A glutamine on a helix of the target, a transposase from Bacillales (possibly a single domain of it), sat cradled by the light-chain loops of an antibody Fv, with glutamates lying around it. Nothing was measured: every structure and outcome here came from computational prediction.

Target sequence: ISDAHSGLIKSIKSQFIDSSWQRCTFHFLKNIVEKFPKKNSKEARMLLKSIFQAPTYRHAVQLKDEFIAQYESNPKYVEAIKILDEGFEDASQFYRFPA

Starting Fv: VH: QVQLQESGPGLVKPSETLSLTCSVSGADVDGGNWIWIRQPAGKGLEWIGRFLLFGMRTYNPSLRSRVTMSVDTSKNQFSLKLTSVTAADTAVYYCARDNVRRKRGYFLDYWGQGTLVTVSS VL: DIQMTQSPATLSASVGDRVSITCRASQSEYYPVAWYQQKPGKAPKLLIYKASILASGVPSRFSGSGSGSEFTLTISSLQPDDFAIYYCQQKYILGSTFGQGTKVEIK

Numbering runs sequentially along each chain, not by an antibody scheme. Binder residues are marked heavy or light, and all others belong to the target, including that glutamine, Gln70. Each mutant was compared with its parent, the best design so far.

## Light Tyr92Gln

Light Tyr92Gln, in CDR-L3, was predicted to weaken binding. The tyrosine had rested against Gln70. The mutant could not be placed reliably on the target, so lost ring packing was only a possible explanation. The parent stayed.

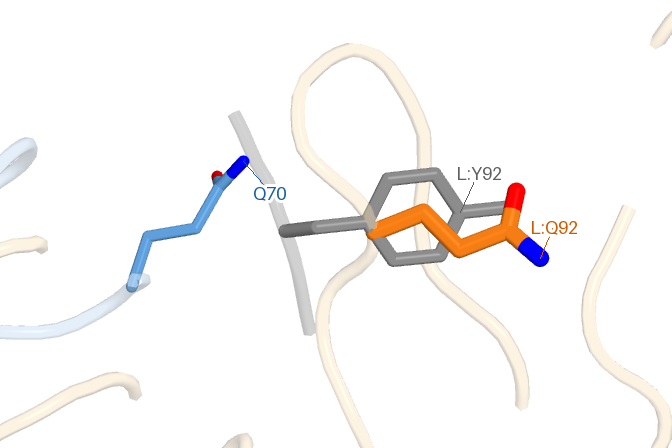
Light Tyr92Gln beside Gln70, with the old side chain gray, the new one orange and target residues blue. Each close-up shows one of several predicted models, with close polar atoms joined by dashes; the discussion ignores those that don't recur across predictions.

## Light Pro32Ile

With light Pro32Ile in CDR-L1, the Fv was predicted to bind far more weakly, and the edit was dropped. Proline had lain against Ala69 and Gln70. A bulkier, branched side chain may have fitted poorly so near the helix, but the mutant's position was too uncertain to tell.

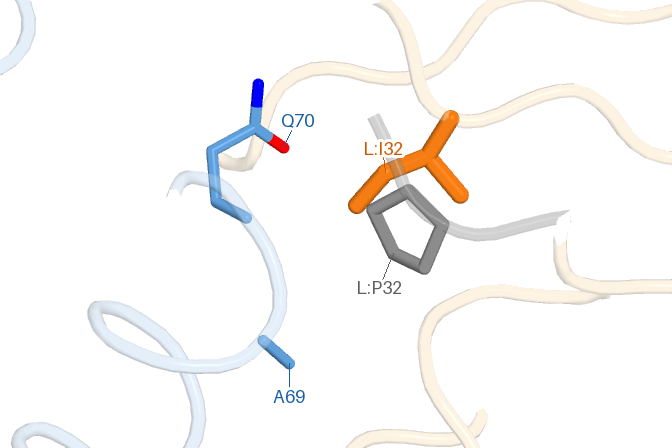
Light Pro32Ile with target Ala69 and Gln70.

## Heavy Gly31Asp/Leu52Thr

Heavy Gly31Asp/Leu52Thr was predicted to strengthen binding and became the parent. In CDR-H1, glycine had only grazed Gln62, whereas aspartate hydrogen-bonded to it and formed a salt bridge with Arg58. In CDR-H2, leucine had brushed Glu66, and threonine made no lasting contact. Pairing a carboxylate with a positive charge on this largely acidic site was the likelier benefit, although neither edit was tested alone.

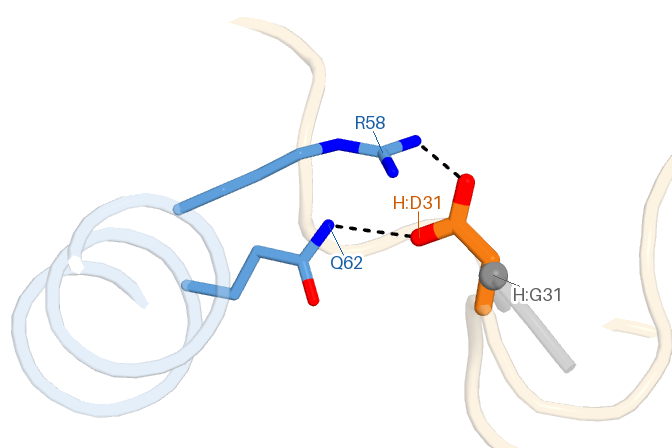
Heavy Gly31Asp with target Arg58 and Gln62.

## Heavy Tyr106Met

The CDR-H3 mutant heavy Tyr106Met was predicted to bind more tightly and was carried forward. Tyrosine had found no stable partner, but methionine settled against Glu66, Ala69 and Gln70. Its flexible chain probably followed the helix surface better than a rigid ring could. Elsewhere, heavy Arg102 gained packing against Ile68, as did light Leu94 against Met46.

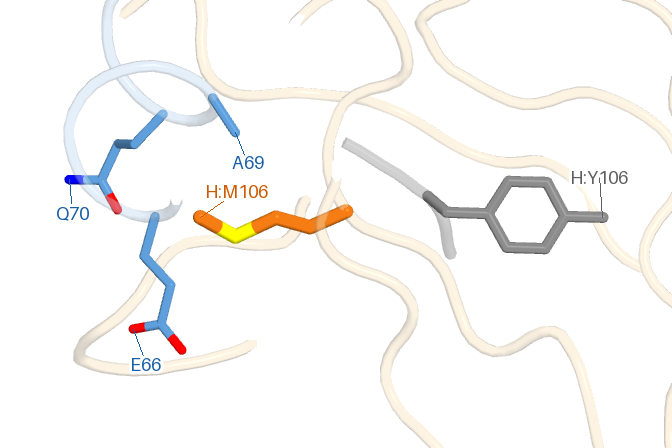
Heavy Tyr106Met with target Glu66, Ala69 and Gln70.

## Heavy Asp28Ser/Phe54Ser

Predicted binding weakened sharply with heavy Asp28Ser/Phe54Ser, so the parent remained. Heavy position 28, in CDR-H1, had no consistent contact before or after. The CDR-H2 phenylalanine had covered Pro55 and His59, which serine did not. The Fv shifted, heavy Met106 left Ala69, and light Glu29 lost its backbone hydrogen bond to Asn74. The ring may have anchored the whole arrangement, though its role was not isolated.

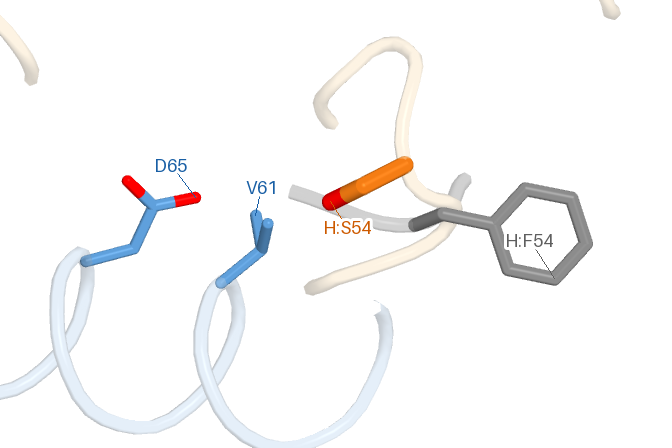
Heavy Phe54Ser with target Val61 and Asp65.

## Heavy Lys103Arg/light Leu94Ser

Heavy Lys103Arg/light Leu94Ser was predicted to weaken binding greatly and was discarded. In CDR-H3, the lysine's backbone hydrogen bond to Glu72 vanished with arginine, despite the conserved charge. In CDR-L3, serine traded leucine's packing against Glu43 and Met46 for a hydrogen bond to Glu43. Heavy Arg102 also lost its contact with Ile68 and its salt bridge to Asp85. The new bond apparently could not offset these losses, and either edit could have been responsible.

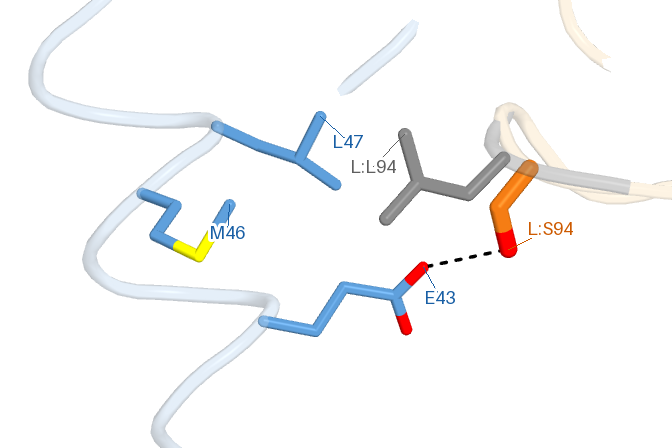
Light Leu94Ser with target Glu43, Met46 and Leu47.

## Heavy Val100Thr/light Tyr31Phe

The mutant heavy Val100Thr/light Tyr31Phe was predicted to bind more weakly and was not kept. Threonine in CDR-H3 lay against Glu66, as valine had. Phenylalanine in CDR-L1 stayed on Gln70 but, lacking a hydroxyl, lost the hydrogen bond to Glu43. Light Pro32 gained contact with Ala69, while heavy Arg102 left Ile68 and Asp85, also escaping the like charge of Lys64. Even conservative edits could thus alter other contacts, and their separate effects remained unknown.

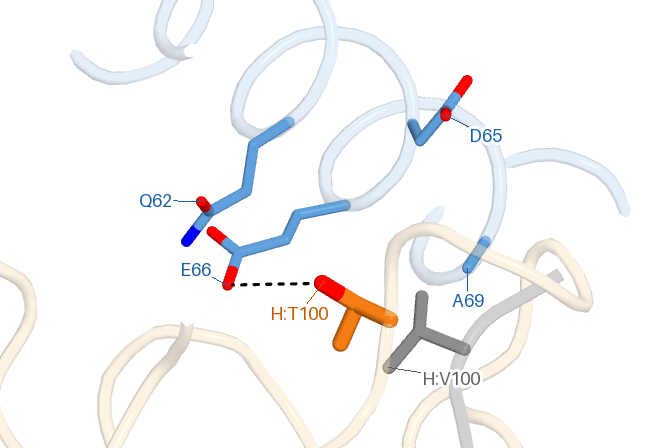
Heavy Val100Thr with target Gln62, Asp65, Glu66 and Ala69.

## Light Pro32Asn

Light Pro32Asn was predicted to strengthen binding, giving a new parent. By now the proline only skimmed Ala69 and Gln70, whereas asparagine hydrogen-bonded to the Ala69 backbone. An amide can satisfy a backbone polar group, which might explain why it fared better than isoleucine. Light Tyr30 also moved from Ser73 and Asn74 to lie against Glu43 and Gln70, hydrogen-bonding to Glu43, while heavy Met106 lost contact with Glu66.

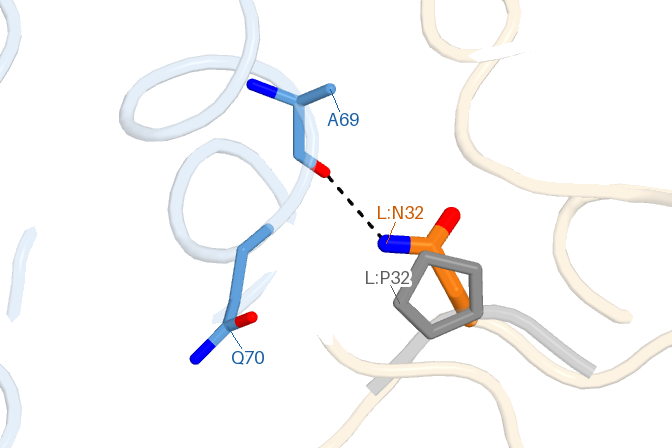
Light Pro32Asn with target Ala69 and Gln70.

## Heavy Arg50His

Heavy Arg50His, in CDR-H2, left predicted binding about unchanged, and the parent was retained. Arginine had formed a salt bridge with Glu66, while histidine made no persistent contact. The bridge seemingly added little, perhaps because pairing charges also costs them their contacts with water.

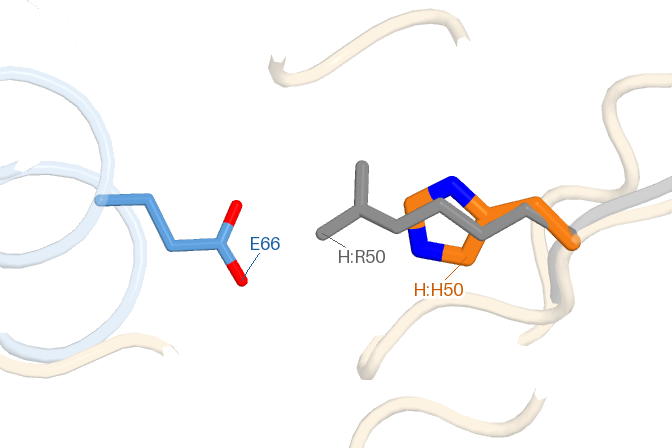
Heavy Arg50His with target Glu66.

## Heavy Lys103Gly/light Tyr92Leu

Weaker binding was predicted for heavy Lys103Gly/light Tyr92Leu, which was set aside. Glycine preserved the backbone hydrogen bond to Glu72, and leucine pressed against Gln70, which tyrosine now hardly reached. These local contacts did not explain the result. Light Tyr30 did lose its packing against Glu43, and glycine may have loosened CDR-H3.

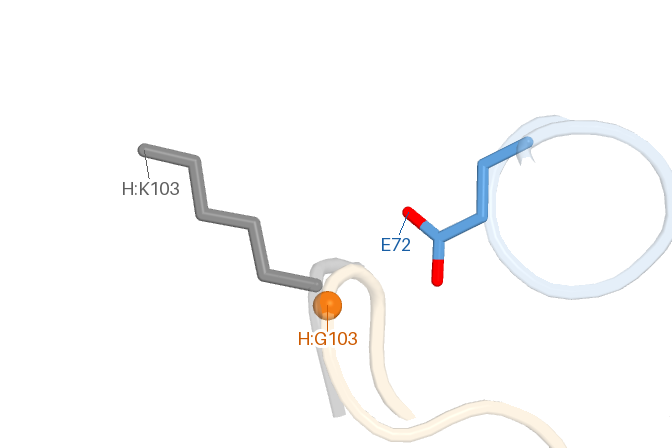
Heavy Lys103Gly with target Glu72.

## Heavy Gly55Val

Heavy Gly55Val, in CDR-H2, was predicted to weaken binding markedly and was rejected. Glycine had made no regular contact, yet valine met Ala54, Pro55 and Leu63, and heavy Arg102 gained contact with Asp65. Added packing could not account for the decline. Possibly the loop needed a backbone shape that glycine adopts easily and valine resists.

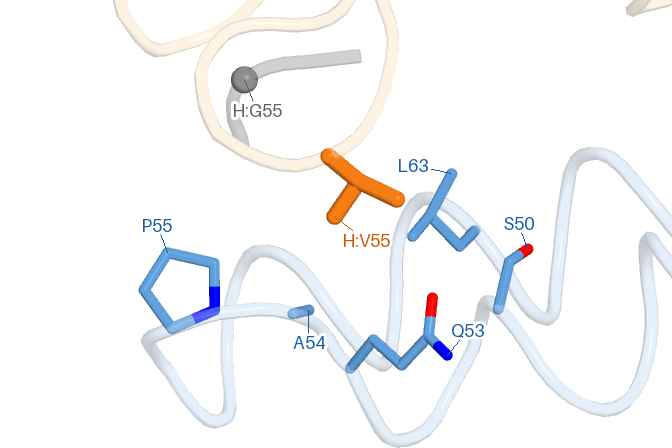
Heavy Gly55Val with target Ser50, Gln53, Ala54, Pro55 and Leu63.

## Light Tyr30Phe

The CDR-L1 mutant light Tyr30Phe was predicted to bind much more weakly, so tyrosine stayed. Without its hydroxyl, the ring lost both the hydrogen bond and the packing with Glu43, lying against Gln70 and Tyr71. Heavy Arg102 again picked up Asp65. Since only the hydroxyl had been removed, its bond to Glu43 probably held the ring in a favorable position.

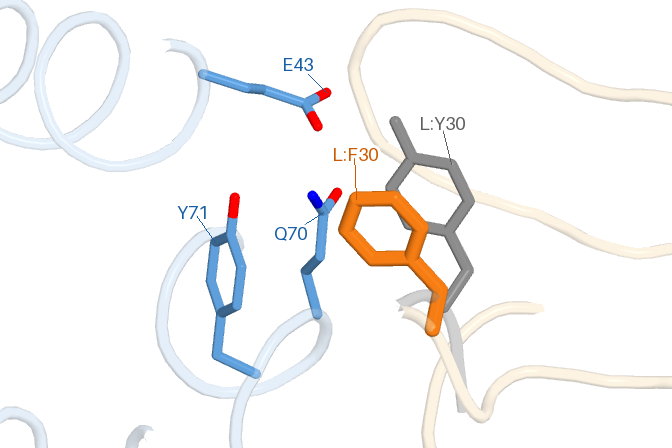
Light Tyr30Phe with target Glu43, Gln70 and Tyr71.

## Heavy Gly32Asn/Gly55Val

Heavy Gly32Asn/Gly55Val was predicted to weaken binding and went no further. Heavy position 32, in CDR-H1, held no stable contact either way. Valine reached Pro55 and His59 where glycine had not, and heavy Arg102 met Asp65. As with valine alone, extra contact brought no benefit, consistent with strain in the loop.

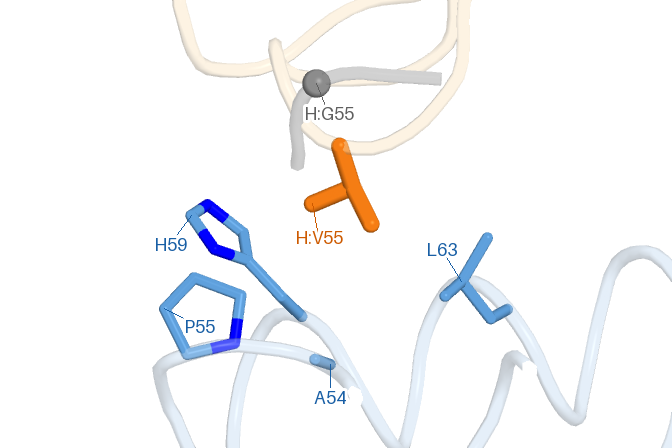
Heavy Gly55Val with target Ala54, Pro55, His59 and Leu63.

## Light Tyr31Asn

With light Tyr31Asn, the Fv was predicted to bind more weakly, and the parent stood. By this stage the tyrosine lay across the target loop of Ser73, Asn74 and Pro75. Asparagine merely brushed Ser73, suggesting that this surface favored a broad side chain.

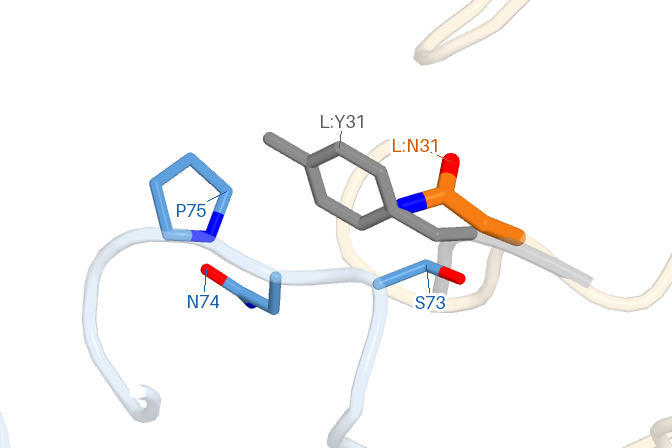
Light Tyr31Asn with target Ser73, Asn74 and Pro75.

## Heavy Asp30His

Heavy Asp30His, in CDR-H1, made little difference to predicted binding and was not adopted. Neither side chain engaged the target consistently, which probably explained the tolerance.

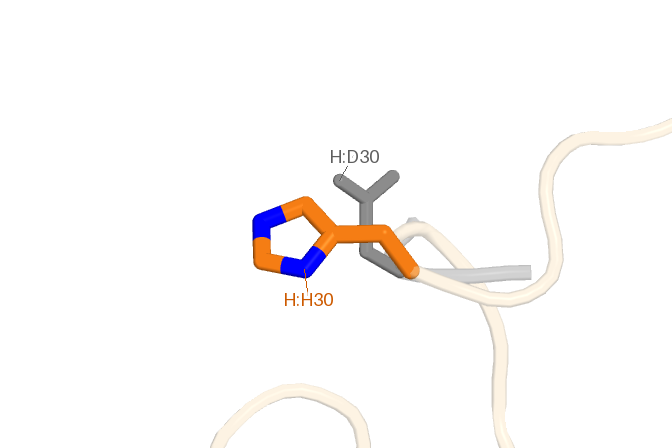
Heavy Asp30His, with no target residue near enough to draw.

## The final design and what the target wanted

The best design combined heavy Gly31Asp/Leu52Thr/Tyr106Met with light Pro32Asn. It was predicted to bind far more tightly than the start, with moderate confidence in the modelled interface.

Final Fv: VH: QVQLQESGPGLVKPSETLSLTCSVSGADVDDGNWIWIRQPAGKGLEWIGRFTLFGMRTYNPSLRSRVTMSVDTSKNQFSLKLTSVTAADTAVYYCARDNVRRKRGMFLDYWGQGTLVTVSS VL: DIQMTQSPATLSASVGDRVSITCRASQSEYYNVAWYQQKPGKAPKLLIYKASILASGVPSRFSGSGSGSEFTLTISSLQPDDFAIYYCQQKYILGSTFGQGTKVEIK

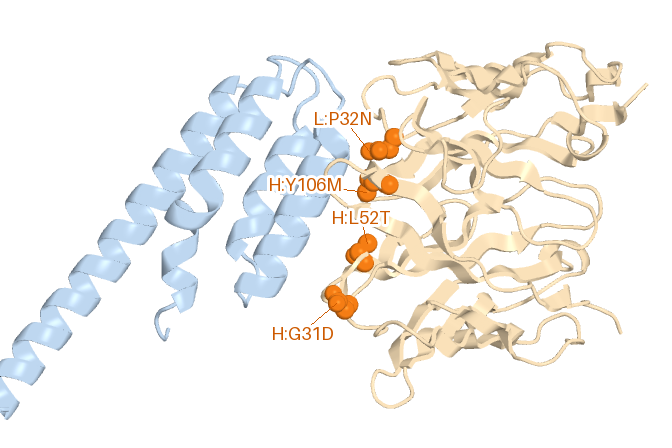
The final complex, with the target pale blue, the binder pale orange and side chains that differ from the start as orange spheres.

At the center of the site, the predictions favored a flexible, nonpolar methionine at heavy 106 against Gln70 and an amide at light 32 for the Ala69 backbone. Beside them, they favored tyrosines at light 30, offering a hydroxyl to Glu43, and light 31, covering Ser73 to Pro75. Paired edits gave less certain support for a carboxylate at heavy 31 facing Arg58, an aromatic ring at heavy 54 on His59 and leucine at light 94. Heavy Arg102 paired with Asp85, light Lys50 with Glu72 and light Glu29 with Lys76, while light Ile93 lay on Leu47, Glu66 and Gln70, although these positions were never edited.

The predictions disfavored isoleucine at light 32, valine in place of heavy Gly55, and smaller polar replacements for contacting rings, including light Tyr92. More contact was not always better, nor was every salt bridge needed, as heavy Arg50 showed. The favored side chains appeared to match the local polar groups and surface while suiting the loops that carried them.